Tuning a nanobody against a Bacillales nucleotidyltransferase domain protein

The nanobody covers a helix face bearing aromatic and acidic side chains, along with a neighboring strand and nearby loops of this nucleotidyltransferase domain-containing protein from Bacillales. All structures and binding effects here are computed, not measured.

Target sequence: MQLDEKIKNQIIKIAQNYEGVEKVILFGSRARGDALERSDIDLAIEAEKIVESDWLDLYFQLQEELDTLLSIDVVWLTEASDELKTNIKREGCVLYDNAKTETKHEQS

Starting nanobody: EVQLVESGGGLVQAGESLRLSCAASGSTFETNVKGWYRQPPGKQREGVAAITRRDQGLYAESVKGRFAISKANAKNTVYLQMNSLRPEDTAVYYCKVKIRGILYWGQGTQVTVSS

Predicted starting complex, target first:
């Protein structure tokens, strides 16, 4: 995984504010390890229960609040093609998992 | 130097439509964030719509079903079609793009909807 730890922590901080977000998954070249310095940051959001207005807020926050000059591609995993879903599940790096950020006794 | 030019605002009656345009000049780079914000009188700026790199339109709940975002790639232009306008849609509308990590805002265009 080729992602600055500061940027990863910023993504987690944003995502944890949205209860409807289940996972944030890095995919593409940065997840595979073949990224160039200027390669995009490709994020897949698993958020089956999120309302679209919360998705808009989340989308803007991810685009605006990361301390980076890199382009950020954000994909709603539910609406991704079956091929893209398969590739993300195979090659993706989970950056945030709502189930793992809860205490061990507060998991749903 | 990237400049954003917004147009299409004005005064309309409730139920009427407007189409906002935002053209990026002086840039050959792909824009990553294409969206519209608005600032209603006496309120903070709020997000209205965005169009993703995969051409998916995203909308605030208050405008969903009435507004449609689109883009014309050849013209570096993003549009906001605003149908069934209501007095609460009155605001200054701003386009926003992100190019190579830098956010650019339009100057704002006033939309006023009278009852």
């Amino acid at each position: 995984m080729q992602l600055d730890e500061k940027i990863k922590n910023q993504i987690i901080k944003i995502a944890q504010n949205y209860e409807g977000v289940e996972k944030v998954i890095l995919f593409g070249s940065r997840a595979r390890g073949d990224a160039l310095e200027r390669s995009d940051i490709d994020l897949a959001i698993e958020a089956e229960k999120i309302v679209e207005s919360d998705w808009l807020d989340l989308y803007f926050q991810l685009q605006e609040e990361l301390d980076t000059l890199l382009s950020i591609d954000v994909v709603w995993l539910t609406e991704a093609s079956d091929e893209l879903k398969t590739n993300i599940k195979r090659e993706g790096c989970v950056l945030y998992d709502n189930a793992k950020t809860e205490t061990k006794h507060e998991q749903s | 130097e990237v400049q954003l030019v917004e147009s299409g605002g004005g005064l309309v009656q409730a139920g009427e439509s407007l189409r906002l345009s935002c053209a990026a000049s002086g840039s050959t780079f792909e824009t990553n964030v294409k969206g519209w914000y608005r600032q209603p009188p006496g309120k903070q700026r709020e997000g209205v719509a965005a169009i993703t790199r995969r051409d998916q339109g995203l909308y605030a709940e208050s405008v969903k079903g009435r507004f449609a975002i689109s883009k014309a790639n050849a013209k570096n232009t993003v549009y906001l079609q605003m149908n069934s306008l209501r007095p609460e849609d009155t605001a200054v509308y701003y386009c926003k793009v992100k190019i190579r990590g830098i956010l650019y805002w339009g100057q704002g265009t006033q939309v006023t909807v009278s009852s």

Numbering runs sequentially along each chain rather than by an antibody scheme. Mutations are always in the nanobody, and each variant is compared with the parent, the best design so far.

The first variant is Tyr59→Gln/Gly101→Phe. Nanobody Tyr59, in CDR2, grazes target Glu52, Ser53 and Leu56, while Gly101, in CDR3, brushes target Leu69. The pair is expected to hurt. The variant cannot be placed reliably on the target, and such faint original contacts don't explain why.

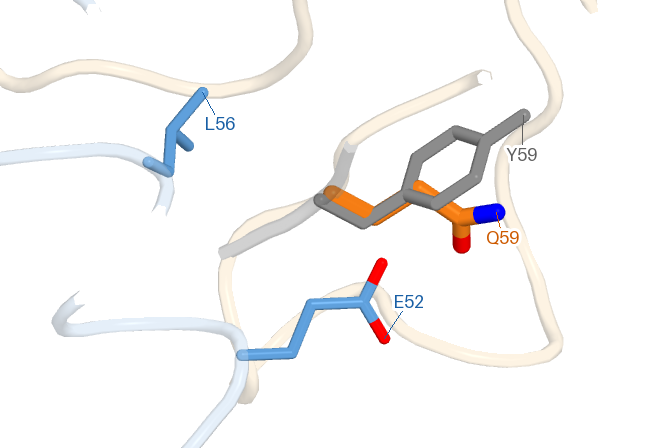
Tyr59→Gln near target Glu52 and Leu56, overlaid on the parent's pose, with the old side chain gray, the new one orange and target residues blue. Here and below, any dashes link polar atoms that lie close in one sampled model; a bond that most other predictions lack is treated as absent in the text.

Next is Ala50→Leu/Arg54→Tyr/Arg100→Lys. In CDR2, Ala50 sits against target Tyr59 and Phe60, and Arg54 forms a salt bridge with target Asp73 while lying on Val75. Arg100, in CDR3, skims target Leu69. This is expected to hurt badly. No dependable pose emerges; crowding at position 50 and loss of the salt bridge are both plausible causes.

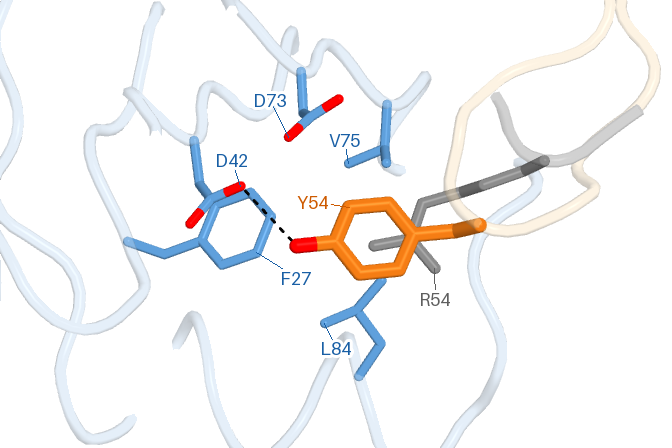
Arg54→Tyr among target Phe27, Asp42, Asp73, Val75 and Leu84.

Asn32→Arg/Ala50→Ser changes a CDR1 residue that hydrogen-bonds to target Ser71, plus the alanine against the aromatic pair. Again the mutations are expected to hurt a great deal, and the pose is uncertain. Serine may be too polar for that spot, or arginine too long for its own.

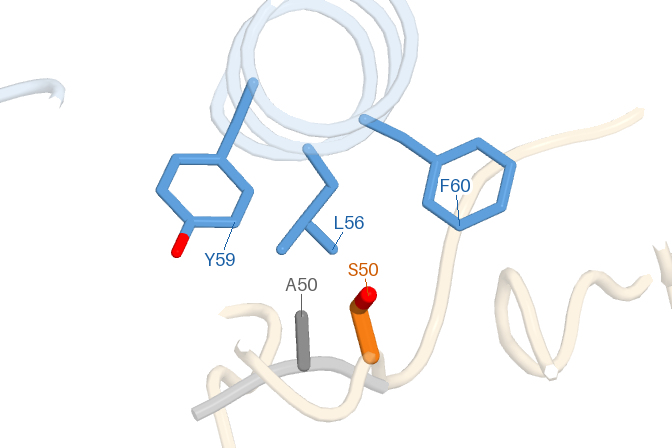
Ala50→Ser beside target Leu56, Tyr59 and Phe60.

Thr52→Leu alters one CDR2 residue resting on target Tyr59. It is expected to hurt. With no trustworthy pose, I can only infer that the site prefers threonine's smaller size or its hydroxyl.

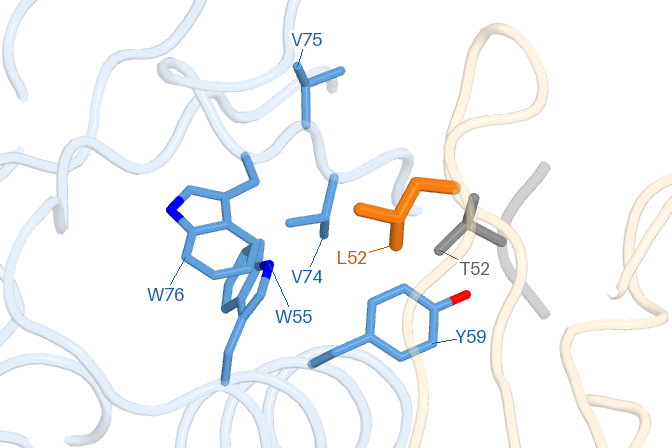
Thr52→Leu near target Trp55, Tyr59, Val74, Val75 and Trp76.

Arg53→Phe/Arg54→Met/Leu58→Phe replaces CDR2 arginines paired with target Asp40 and Asp73, and a leucine touching target Trp55 and Tyr59. The set is expected to hurt. Phe53 meets target Asp73 and Val75, Met54 meets Val75 and Leu84, and Phe58 meets Glu52 and Trp55. Nanobody Asn32 and Val33 lose target Ser71 and Phe60, respectively. The new packing probably cannot repay the lost polar contacts.

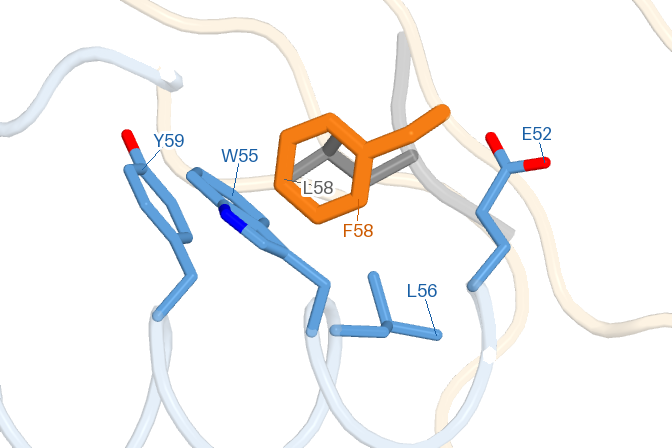
Leu58→Phe with target Glu52, Trp55, Leu56 and Tyr59.

Leu58→Ile changes only that leucine on target Trp55 and Tyr59. It is expected to help, and becomes the parent. Isoleucine keeps both contacts and adds target Leu56, so branching nearer the backbone seems to fit this hydrophobic patch better.

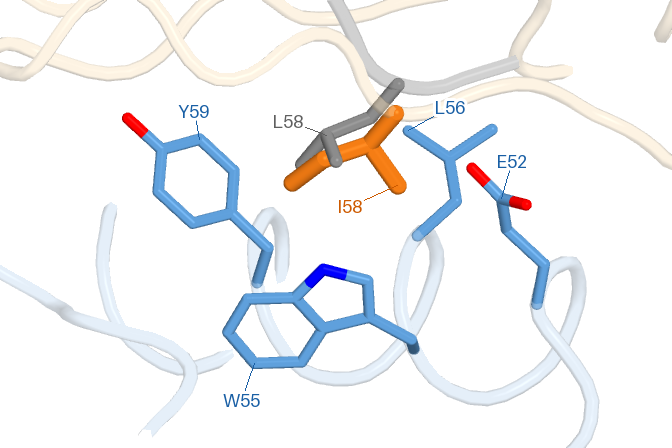
Leu58→Ile with target Glu52, Trp55, Leu56 and Tyr59.

In Ala50→Leu/Tyr59→Ile/Lys96→Arg, the alanine adjoins the target's aromatic pair, nanobody Tyr59 now has a backbone hydrogen bond to target Glu52, and CDR3 Lys96 pairs with target Glu64. Together they are expected to hurt severely. The placement is unreliable, but another large setback involving Ala50 suggests a tight, nonpolar site.

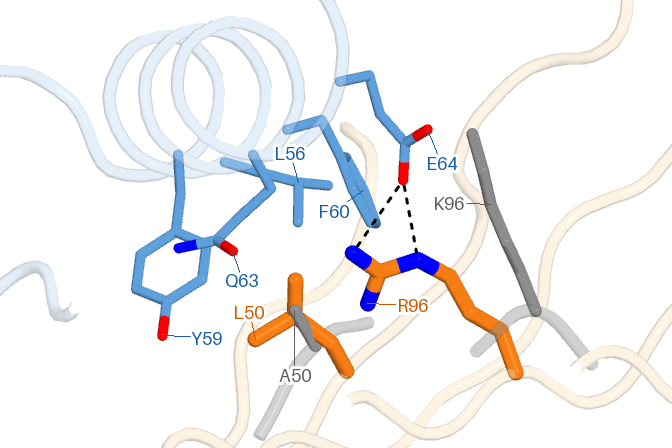
Ala50→Leu and Lys96→Arg near target Leu56, Tyr59, Phe60, Gln63 and Glu64.

Arg54→Tyr/Tyr59→Arg/Arg100→Phe changes residues contacting target Asp73 and Val75, Glu52, and (faintly) Leu69, respectively. This is expected to hurt. Tyr54 lies against target Phe27, Val75 and Leu84, Arg59 adds a salt bridge to Glu52, and Phe100 stays peripheral. Nanobody Arg53 takes over target Asp73, so these new charge pairs apparently don't substitute for the original arrangement.

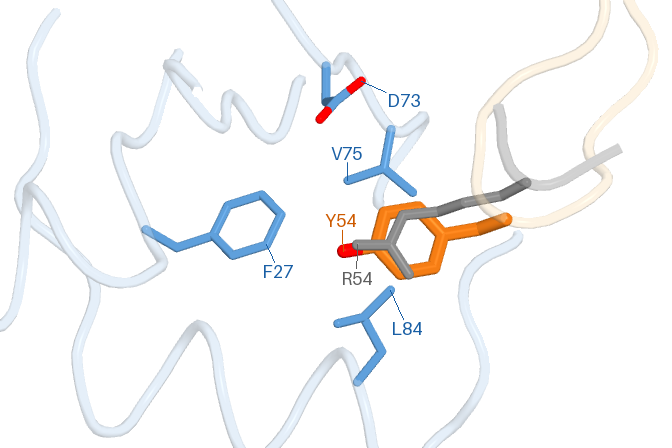
Arg54→Tyr with target Phe27, Asp73, Val75 and Leu84.

Gly57→His/Tyr59→Asn involves two CDR2 residues at target Glu52, one grazing it and one bonded through the backbone. The combination is expected to hurt. Both contacts survive, but nanobody Lys96 loses target Glu64, perhaps because the binder shifts slightly.

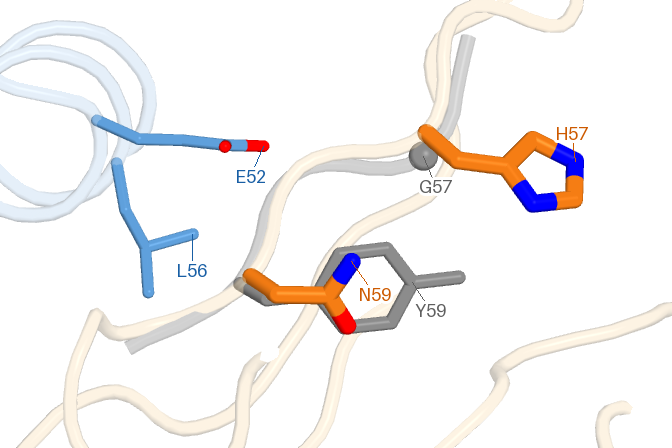
Gly57→His and Tyr59→Asn near target Glu52 and Leu56.

Val33→Ala/Ile58→Leu trims a CDR1 residue on target Gln63 and restores leucine at the Trp55, Leu56 and Tyr59 patch. It is expected to hurt. Ala33 still reaches target Gln63 and Lys96 gains target Phe60, but Leu58 gives up target Leu56, the likelier cause given the earlier single mutation.

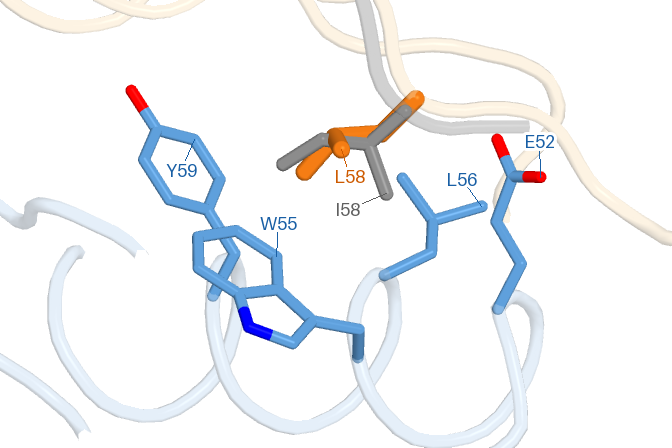
Ile58→Leu beside target Glu52, Trp55, Leu56 and Tyr59.

Val33→Tyr enlarges that same neighbor of target Gln63. It is expected to make little difference, so the parent stays. Tyrosine spreads over target Tyr59, Phe60, Gln63 and Glu64 and hydrogen-bonds to Glu64. The contacts don't explain why this brings no gain.

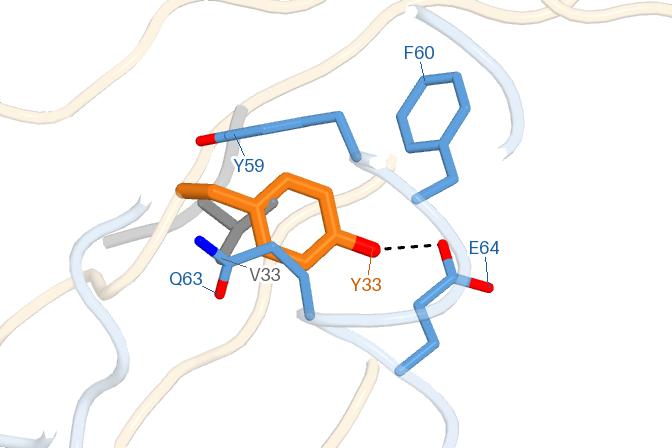
Val33→Tyr with target Tyr59, Phe60, Gln63 and Glu64.

Asn32→Asp/Arg53→Leu replaces an asparagine with no steady contact in this parent and the arginine paired with target Asp40. The pair is expected to help and is carried forward. Asp32 hydrogen-bonds to target Ser71, and Leu53 rests against target Asp73. A carboxylate accepts hydrogen bonds well, which may outweigh the lost salt bridge, though neither mutation is tested alone.

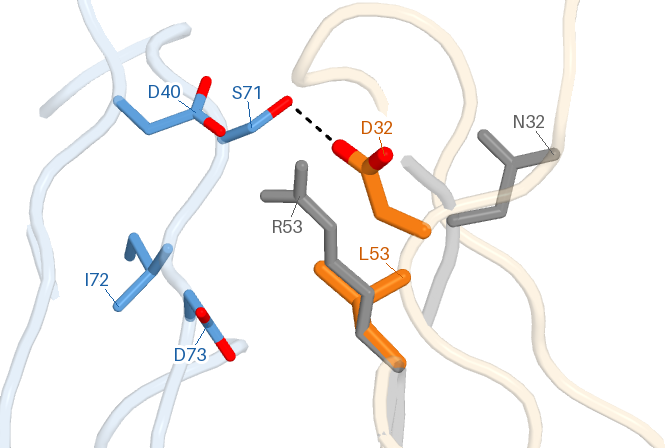
Asn32→Asp and Arg53→Leu near target Asp40, Ser71, Ile72 and Asp73.

Leu53→Thr/Arg54→Leu changes both neighbors of target Asp73; here Arg54 also touches target Val75 and Leu84. This is expected to hurt. Thr53 keeps its contact, but Leu54 retains only target Val75, so the missing charge pair is a likely reason.

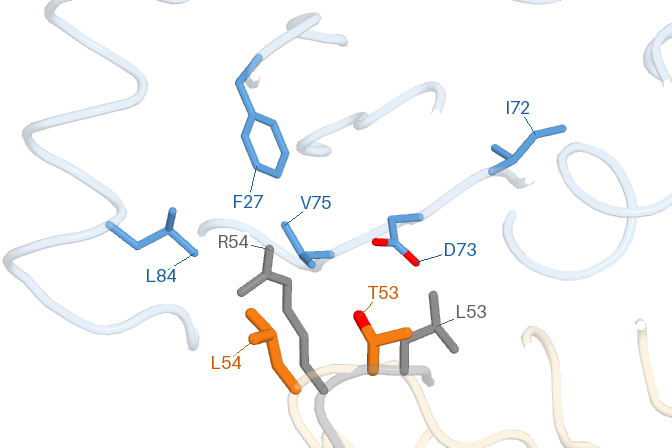
Leu53→Thr and Arg54→Leu with target Phe27, Ile72, Asp73, Val75 and Leu84.

Ile58→Leu/Leu103→Met alters the hydrophobic patch contact and a CDR3 residue on target Glu64. These are expected to hurt. Methionine keeps that contact and nanobody Gln56 bonds to target Glu79, but Leu58 again lets go of target Leu56, which probably matters more.

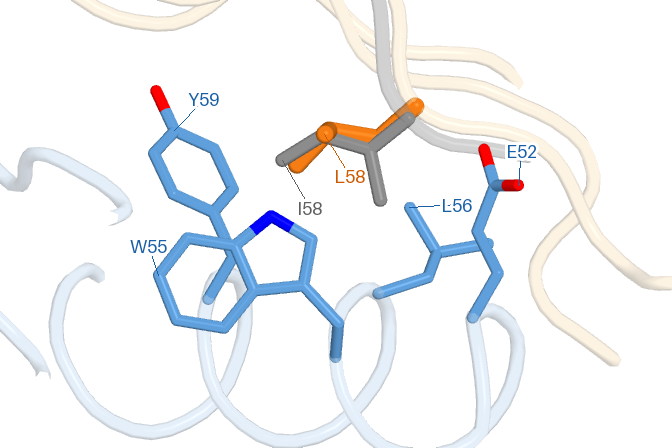
Ile58→Leu next to target Glu52, Trp55, Leu56 and Tyr59.

Gly35→Ile/Arg54→His changes a CDR1 glycine just within reach of target Phe60 and the arginine on target Asp73. The variant is expected to hurt substantially. His54 makes a hydrogen bond in place of the salt bridge. Ile35 presses on target Phe60, while nanobody Tyr37 and Ala50 lose that ring and Tyr37 also loses target Glu64. The added bulk may wedge the surfaces apart.

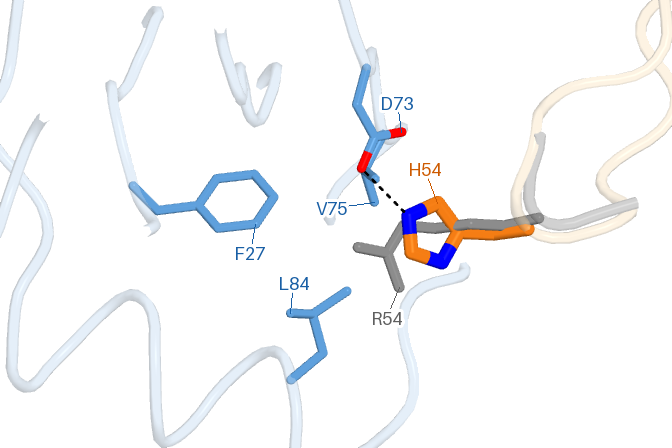
Arg54→His with target Phe27, Asp73, Val75 and Leu84.

Val33→Ala/Gln56→Val/Leu103→Phe changes residues touching target Gln63, the Glu79 backbone and Glu64, respectively. The trio is expected to help and is kept. Ala33 holds its contact, Val56 only skims target Glu79, and Phe103 covers both target Gln63 and Glu64. Nanobody Lys96 loses some packing but keeps its salt bridge. The broader ring may contribute, though no mutation is isolated.

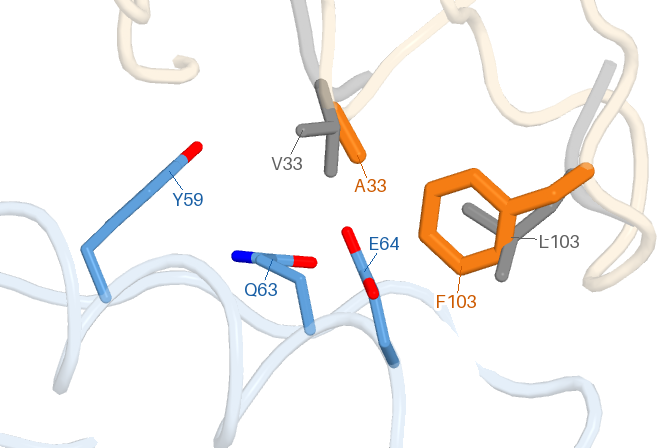
Val33→Ala and Leu103→Phe near target Tyr59, Gln63 and Glu64.

The best design overall therefore carries Asn32→Asp/Val33→Ala/Arg53→Leu/Gln56→Val/Leu58→Ile/Leu103→Phe. It is predicted to bind far better than the start, with moderate confidence in the modelled interface.

Final nanobody: EVQLVESGGGLVQAGESLRLSCAASGSTFETDAKGWYRQPPGKQREGVAAITLRDVGIYAESVKGRFAISKANAKNTVYLQMNSLRPEDTAVYYCKVKIRGIFYWGQGTQVTVSS

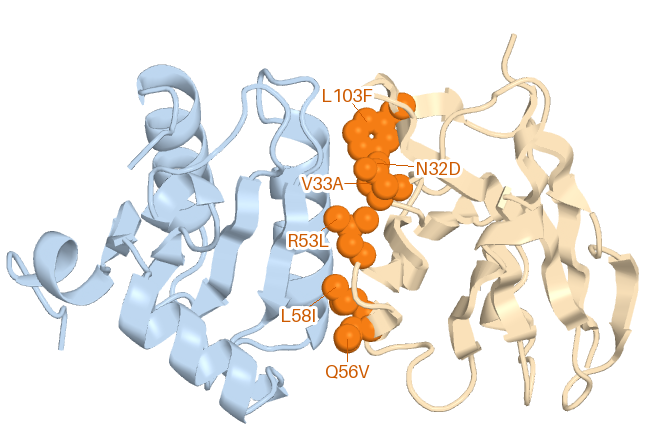
The final complex, with the target pale blue, the nanobody pale orange and side chains differing from the start as orange spheres.

The predictions favor a close fit on the target's Trp55, Leu56, Tyr59 and Phe60, supplied by nanobody Ile58, small Ala50 and Thr52, and framework Tyr37, with Gly35 leaving room. Around that core they favor positive side chains on target acids: Arg54 on Asp73, Lys96 on Glu64 and framework Lys64 on Glu52. Nanobody Asp32 accepts a bond from target Ser71, Leu53 and Phe103 add packing, and position 33 tolerates varied sizes.

They disfavor leucine at nanobody position 52 and prefer isoleucine to leucine at 58. Every variant replacing nanobody Gly35, Ala50, Arg54 or Tyr59 also fares worse, so those are best left alone, although each is changed only alongside other mutations.